Designing a minibinder for a peptidase S24/S26A/S26B/S26C domain-containing protein

The target is a peptidase S24/S26A/S26B/S26C domain-containing protein from unclassified Elusimicrobiota, or possibly one domain of it.

Target sequence: MKVFRLEGSSMLPLFRPGQAVAVAPGRPGAGDCAVYVYGGRNLLHRVAEVCPGGAVFVDDAGRLEPHYVSWAEVRGTVLGGGPLAAGLPGLWYARLRRALYAANPFN

Starting binder sequence: NKKKKKHFSKKGLKFIKEMKKIFKEFEKEEKNDNETALKYMKKFIDLLKKYDGKVLKEVFPNFDFDDEDEMKEMLDFFEELMKIFKEELQ

Modelled complex:
């Protein structure tokens, strides 16, 4: 089990900037949050889709485009964040939240 | 059309305001447990049910809310999920 320090606010309120998160080894499922290497950095975001060789990741705030990450780059599944941080509840919560922010009526 | 904001109807703007309020309330919650998740999932579902599919499609163009079967399946899924979480709390 490893601990990572979260940067940014794209996973609020489930994970806060500066928060230390525990990561268990193993592959995340759809809706789970995970730490992975992307662009040489460790990021924490949500699995939108599981593929045979990796997963498509999204941030809940919709600040990054969905992006594919191979399993070799996934460090593990995030523990904590409550029931909306994992599984089918997390997946639908993230879809709703991302779609609302894409609507952006400049308020 | 480059950096222009999308124009929304009166009903669309009202929905966006109400939904953003629910998200802001959720962000202020100190607990992140099953009870809190159920509370806000119900608020999201109730608000979605309050507006017709044309308004929802205006706000969420990537969701097919005009397809009543797909919208119904999504809402039924969330209601079934809430029943499961409620039973686990009892």
């Amino acid at each position: 089990m490893k601990v990572f320090r979260l940067e940014g606010s794209s996973m609020l309120p489930l994970f806060r900037p500066g928060q230390a998160v525990a990561v268990a080894p193993g592959r995340p499922g759809a809706g789970d949050c995970a730490v992975y290497v992307y662009g040489g950095r460790n990021l924490l975001h949500r699995v939108a889709e599981v593929c045979p060789g990796g997963a498509v990741f999204v941030d809940d705030a919709g600040r990054l485009e969905p992006h594919y990450v191979s399993w070799a780059e996934v460090r593990g599944t995030v523990l904590g964040g409550g029931p909306l941080a994992a599984g089918l509840p997390g997946l639908w919560y993230a879809r709703l939240r991302r779609a609302l922010y894409a609507a952006n009526p400049f308020n | 059309n480059k950096k222009k904001k999308k124009h929304f109807s009166k009903k669309g703007l009202k929905f966006i305001k109400e939904m953003k309020k629910i998200f802001k309330e959720f962000e202020k919650e100190e607990k992140n447990d099953n009870e809190t998740a159920l509370k806000y999932m119900k608020k999201f579902i109730d608000l979605l049910k309050k507006y017709d599919g044309k308004v929802l499609k205006e706000v969420f163009p990537n969701f097919d809310f005009d397809d009543e079967d797909e919208m119904k399946e999504m809402l039924d899924f969330f209601e079934e999920l809430m029943k499961i979480f409620k039973e686990e709390l009892q």

Every structure here, and every gain, loss or lack of change, is a computed estimate rather than a measurement.

1. What does Leu48Val do in binder helix 2? The starting design has no reliable placement on the target, so Leu48 has no known partners. The replacement is predicted to weaken binding and is dropped. The variant cannot be placed either, but valine is shorter and less suited to helices, which may matter.

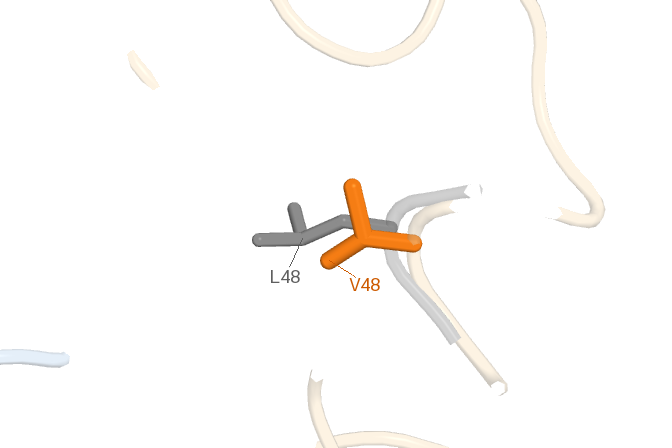
Leu48Val, with no target residue near enough to draw; close-ups show the old side chain in gray, the new one in orange and target residues in blue. These views use one predicted model apiece and draw its polar contacts as dashes; a bond that most other predictions lack is treated as absent in the text.

2. How do Met74Phe and Phe85Arg fare together in binder helix 4? Neither original residue has contacts that can be trusted. The pair gives a predicted loss, so the starting design remains the running best. The binding position is still uncertain, and the two effects cannot be separated.

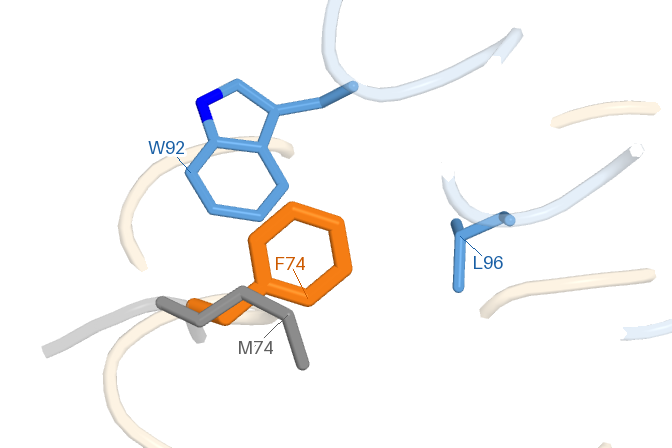
Met74Phe, with target Trp92 and Leu96.

3. What follows from Asn32Thr, in a binder loop? The partners of Asn32 are unknown at this stage. Predicted binding is essentially unchanged, and the replacement is not kept. With neither design reliably placed, contacts cannot explain this exchange of small polar residues.

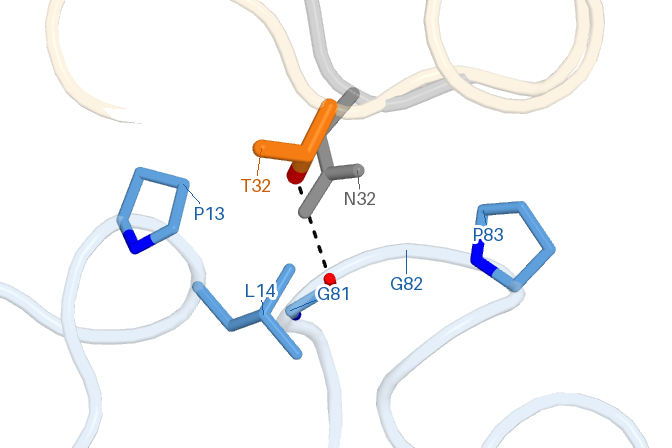
Asn32Thr, with target Pro13, Leu14, Gly81, Gly82 and Pro83.

4. What happens with Phe78Met and Ile84Lys in binder helix 4? Again, neither old residue has assignable contacts. Together they are predicted to stabilize the complex, and this variant becomes the running best. The binder now has a credible placement, with Met78 against target Pro89 and Trp92, while binder Lys84 makes no lasting contact. Flexible methionine may fit better, or lysine may suit an exposed position, but neither can be credited alone.

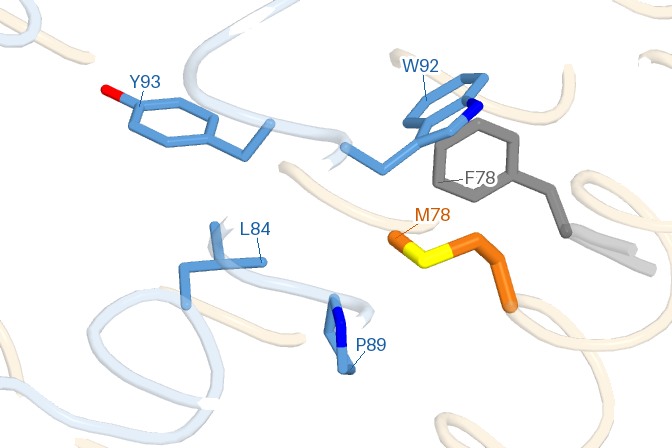
Phe78Met, with target Leu84, Pro89, Trp92 and Tyr93.

5. What is the effect of Met41Ala in binder helix 2? Met41 rests against target Leu84. The result is a large predicted loss, and methionine stays. The variant has no dependable placement, probably because alanine is too short to maintain this hydrophobic contact.

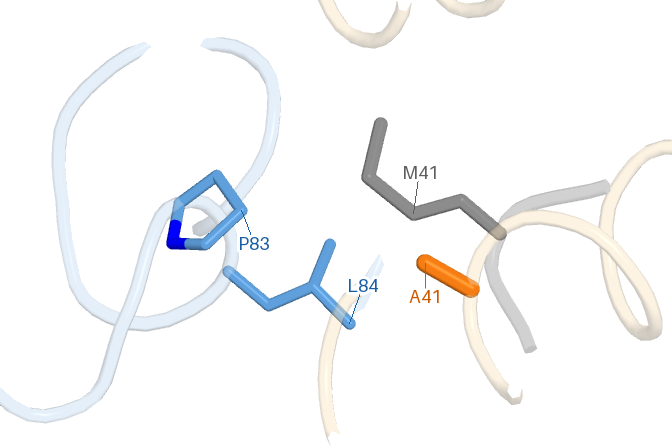
Met41Ala, with target Pro83 and Leu84.

6. How does Asn34Thr fare in the same binder helix? Asn34 only grazes target Gly82 and Pro83. This variant is expected to be a weaker binder and is set aside. Its position on the target becomes uncertain, which such faint original contacts do not explain.

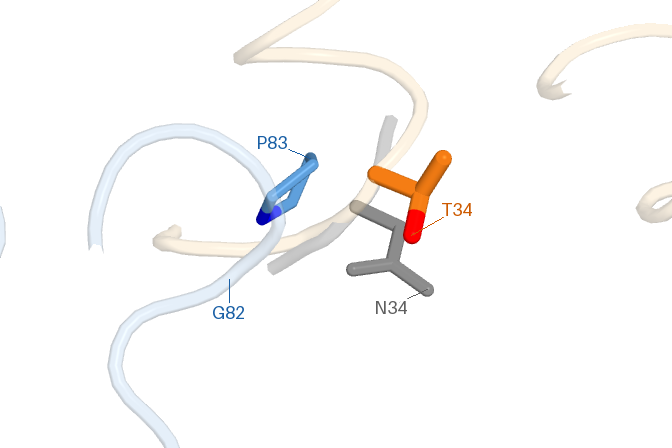
Asn34Thr, with target Gly82 and Pro83.

7. What does Lys6Trp do in the loop near the binder's N-terminus? Lys6 just brushes target Ala102. The replacement is predicted to destabilize the complex severely and is discarded. No reliable arrangement remains; a bulky, rigid ring may be hard to accommodate at this edge of the interface.

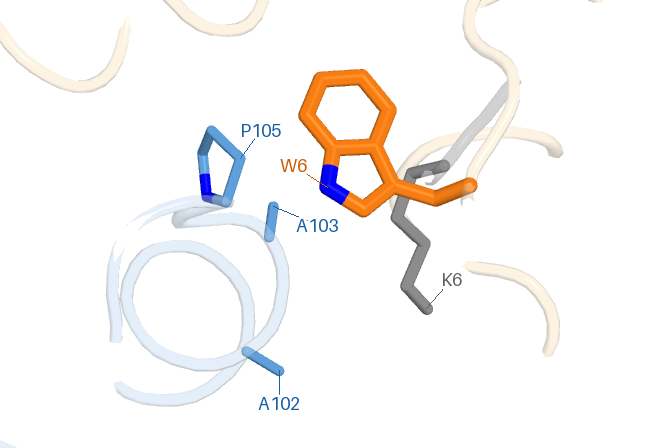
Lys6Trp, with target Ala102, Ala103 and Pro105.

8. What comes of combining Glu27Ser in binder helix 1 with Asn32Asp in the following loop? Glu27 forms a salt bridge with target Arg97, and Asn32 hydrogen-bonds to the backbone of target Leu14 and Gly81. The pair is predicted to weaken binding greatly and is not kept. The binder can no longer be placed with confidence. Serine cannot form the salt bridge, and aspartate lacks asparagine's donor group, so either or both could be responsible.

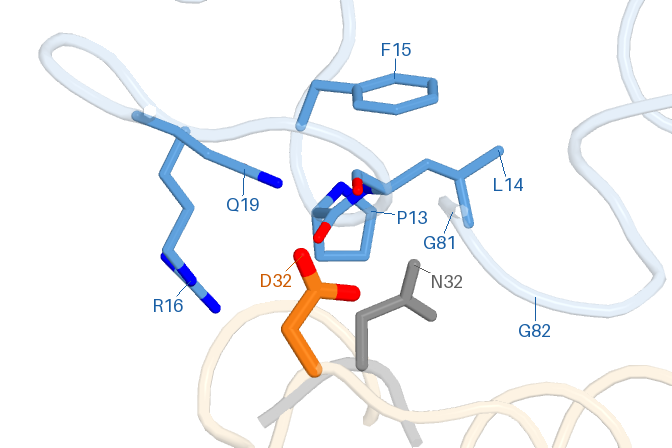
Asn32Asp, overlaid on the earlier design's pose, with target Pro13, Leu14, Arg16, Gly81 and their neighbors.

9. How does the complex respond to Phe60Lys, in a binder loop? Phe60 lies against target Leu96, Ala99 and Leu100. A predicted loss follows, leaving the running best as it is. The variant's placement is unreliable, plausibly because a charged side chain is a poor partner for this nonpolar patch.

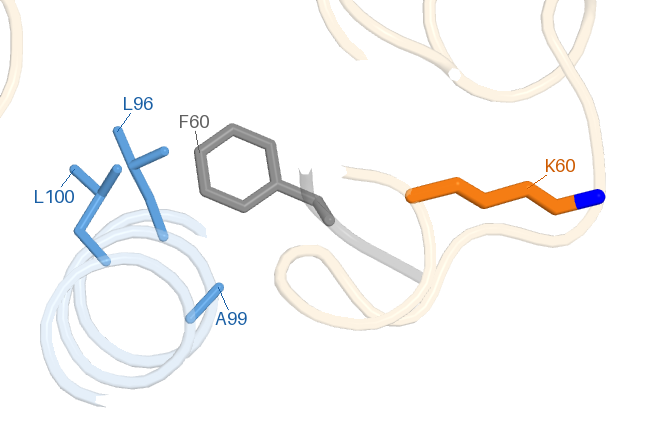
Phe60Lys, with target Leu96, Ala99 and Leu100.

10. What does Glu27Asp do in binder helix 1? Glu27 is the salt-bridge partner of target Arg97. The variant is expected to be a stronger binder and becomes the running best. Asp27 keeps the bridge with a side chain one carbon shorter, which may hold the charge in place with less flexibility to lose.

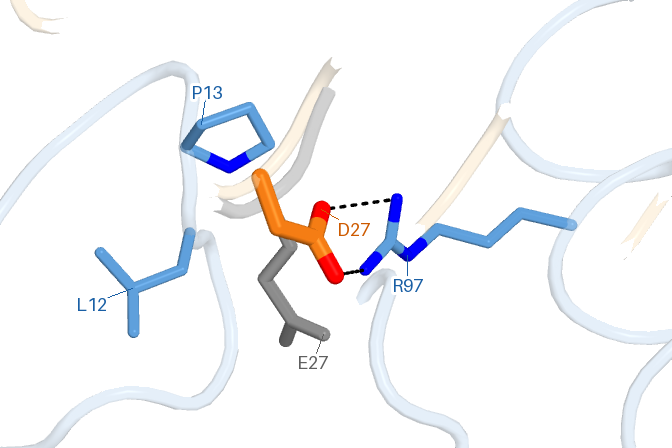
Glu27Asp, with target Leu12, Pro13 and Arg97.

11. What is the effect of Lys20Asn, also in binder helix 1? Lys20 leans on target Leu100. The replacement is predicted to strengthen binding and is carried forward. Asn20 hydrogen-bonds to target Asn104, and binder Ile16 gains a contact with target Phe106. A short, neutral amide may suit the end of this target helix better than a long, charged chain.

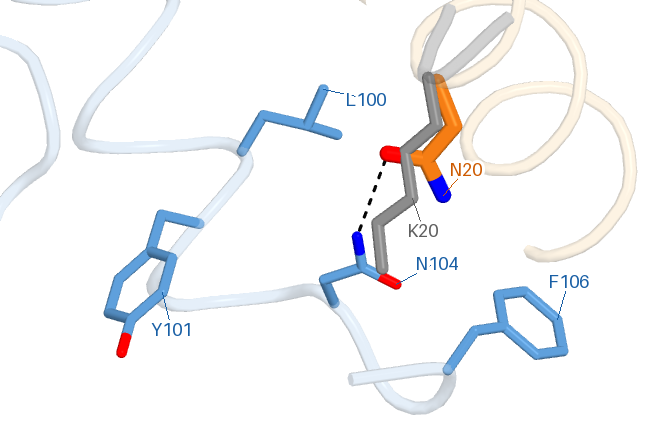
Lys20Asn, with target Leu100, Tyr101, Asn104 and Phe106.

12. How does Asn32Leu fare in the binder loop? Asn32 sits against target Leu14 and Gly81 and hydrogen-bonds to their backbone. Predicted binding stays about level, so asparagine is retained. Leu32 gives up the hydrogen bonds but lies against target Pro13 and Leu14. Elsewhere, binder Leu81 reaches target Leu88, while binder Phe26 loses target Leu14. These changes appear to cancel.

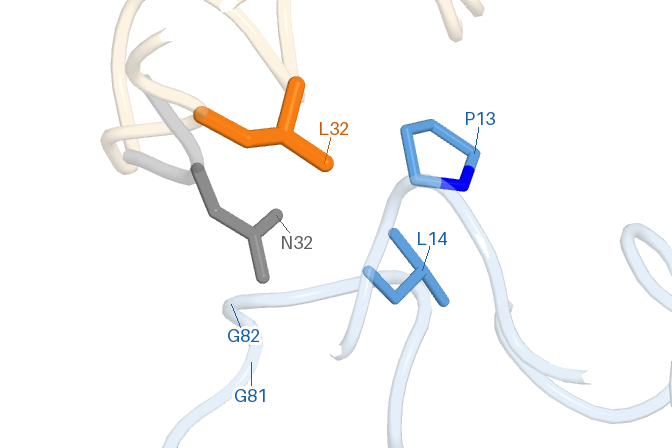
Asn32Leu, with target Pro13, Leu14, Gly81 and Gly82.

13. What happens when Asn32Thr and Asn34Thr are made together in the binder? Asn32 has its contacts and backbone hydrogen bonds with target Leu14 and Gly81, while Asn34 skims target Pro83. The pair brings a predicted gain and joins the running best. Thr32 nestles against target Pro13 and Leu14 and keeps the hydrogen bond to Gly81. Thr34 still only skims Pro83, and binder Phe85 gains target Pro89. Threonine's methyl and hydroxyl may let position 32 make both kinds of contact. However, neither replacement helped alone in earlier designs, so the benefit may depend on the pairing or on the intervening changes.

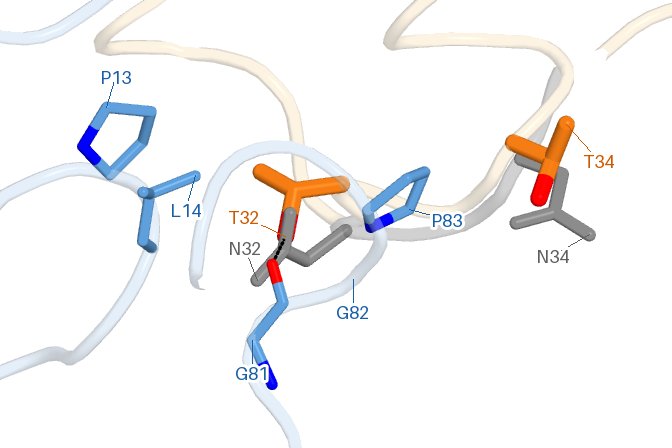
Asn32Thr and Asn34Thr, with target Pro13, Leu14, Gly81, Gly82 and Pro83.

14. What follows from Phe60Leu in the binder? Phe60 now covers target Leu96, Ala99, Leu100 and Ala103. The replacement is predicted to stabilize the complex and is kept. Of those four, Leu60 touches only Ala99, but binder Leu48 and Phe63 both gain contact with target Trp92. Leucine, unlike the lysine tried earlier, keeps the site nonpolar, and its smaller size may let nearby residues settle closer.

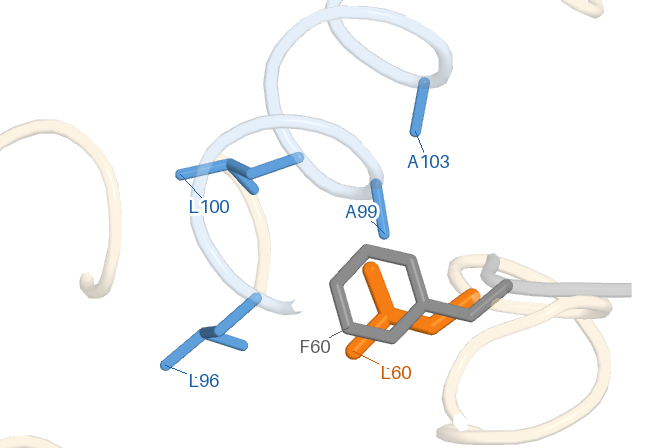
Phe60Leu, with target Leu96, Ala99, Leu100 and Ala103.

15. What does Phe63Leu do in the same binder loop? Phe63 rests on target Trp92, Arg95 and Leu96. This design is expected to be a weaker binder, so phenylalanine stays. Leu63 touches target Arg95, Leu96 and Ala99 and makes a backbone hydrogen bond to Arg95, while binder Leu60 reaches target Leu100. However, binder positions 63 and 48 both lose Trp92, and binder Asp64 loses its salt bridge to Arg95. The aromatic ring probably helps hold this cluster together.

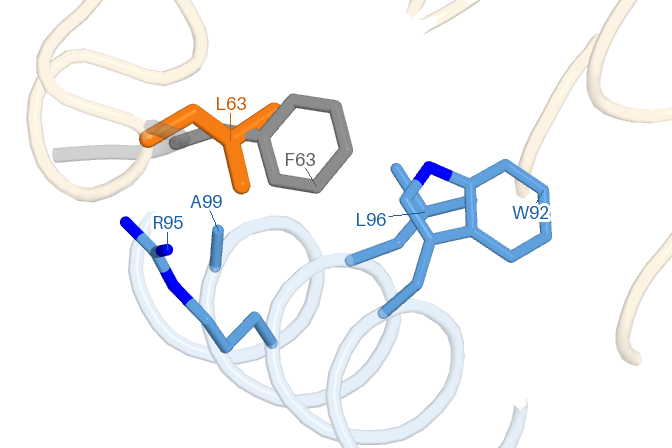
Phe63Leu, with target Trp92, Arg95, Leu96 and Ala99.

16. How do Phe26Asp in binder helix 1 and Glu30Gln in the next loop fare together? Phe26 contacts target Pro13, Leu14, Leu84 and Tyr93, while Glu30 lightly touches target Arg16. The outcome is a large predicted loss, and both are dropped. Asp26 forms a salt bridge with target Arg97, Gln30 has no stable contact, and the binder shifts. Its Met19 and Phe23 leave target Leu96 and meet Ala103 and Tyr101, respectively; Phe23 also loses Tyr93, and binder Thr32 meets target Arg16. Removing a ring from a hydrophobic patch is a plausible cause, but Glu30Gln may contribute too.

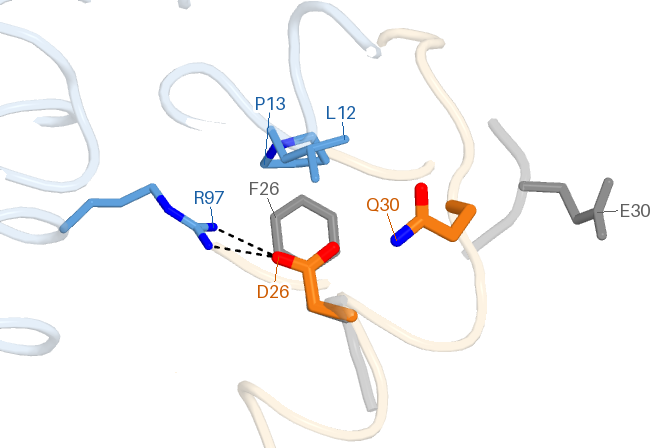
Phe26Asp and Glu30Gln, with the old binder overlaid on the new pose and target Leu12, Pro13 and Arg97.

17. What is the effect of Glu30Asp by itself? Binder Glu30 makes only glancing contact with target Arg16. The replacement is predicted to weaken binding sharply and is rejected. Asp30 has no persistent partner. Binder Lys31 moves onto target Pro13 and Leu14, binder Phe26 and Thr32 lose Pro13, and binder Glu29 loses its backbone hydrogen bond to Arg16. Position 30 may therefore matter more for the loop's shape than for its own contact.

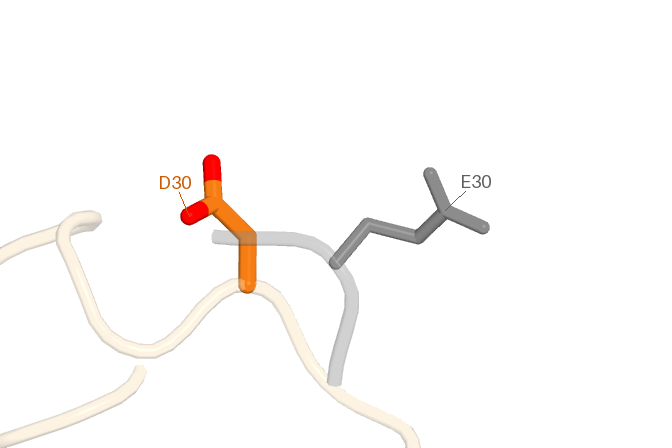
Glu30Asp, with the old binder overlaid on the new pose and no target residue near enough to draw.

18. What comes of Phe8Tyr and Asn62Arg, in two binder loops? Phe8 lies against target Ala103, and Asn62 has no consistent target contact. The pair is predicted to destabilize the complex greatly and is not kept. The binding position becomes uncertain. A hydroxyl at a nonpolar contact or an added positive charge could be at fault, but their effects cannot be separated.

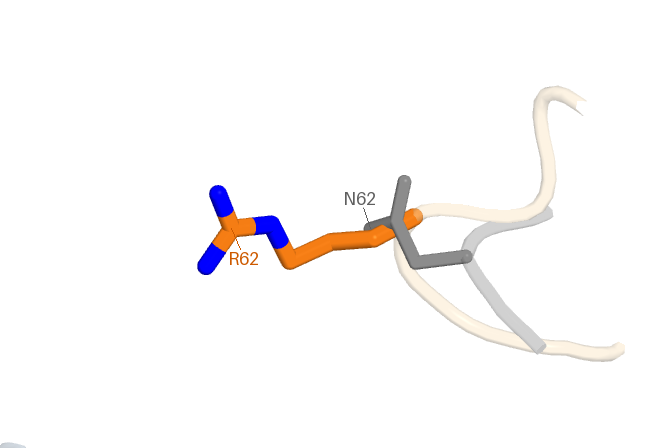
Asn62Arg, overlaid on the earlier design's pose, with no target residue near enough to draw.

The overall best is the design from trial 14, carrying Lys20Asn, Glu27Asp, Asn32Thr, Asn34Thr, Phe60Leu, Phe78Met and Ile84Lys. It is expected to be a far stronger binder than the start, and its interface is modelled with confidence.

Final binder sequence: NKKKKKHFSKKGLKFIKEMNKIFKEFDKEEKTDTETALKYMKKFIDLLKKYDGKVLKEVLPNFDFDDEDEMKEMLDFMEELMKKFKEELQ

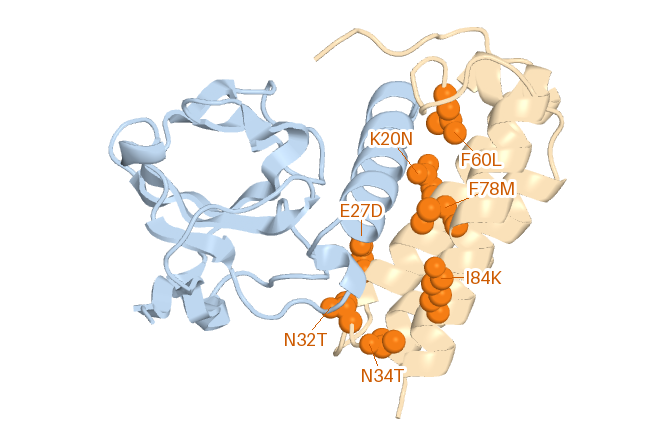
The whole final complex, with the target in pale blue, the binder in pale orange and side chains that differ from the start as orange spheres.

The predictions favor broad hydrophobic coverage of the target's helical surface. Binder Phe44, Ile45, Leu48, Phe63, Met74 and Met78 gather around target Trp92. Binder Ile16, Met19 and Phe23 cover target Leu100, with the last two also on Leu96, and binder Phe26 spans target Pro13, Leu14, Leu84 and Tyr93. Binder Met41 supplies a long nonpolar chain for target Leu84, while binder Phe77, Leu81 and Phe85 cover the patch of target Pro83, Leu88 and Pro89. Size preferences are local, with leucine favored at binder position 60 and phenylalanine at 63.

Around this core, the predictions favor aspartates at binder positions 27 and 64, paired with target Arg97 and Arg95. They also favor asparagine over lysine at 20, glutamate at 30, and threonines together at 32 and 34, with Thr32 hydrogen-bonding to the backbone of target Gly81. They argue against shortening binder Met41 or Glu30, placing tryptophan at binder position 6, putting charge on the hydrophobic contacts, and giving up packing around target Trp92.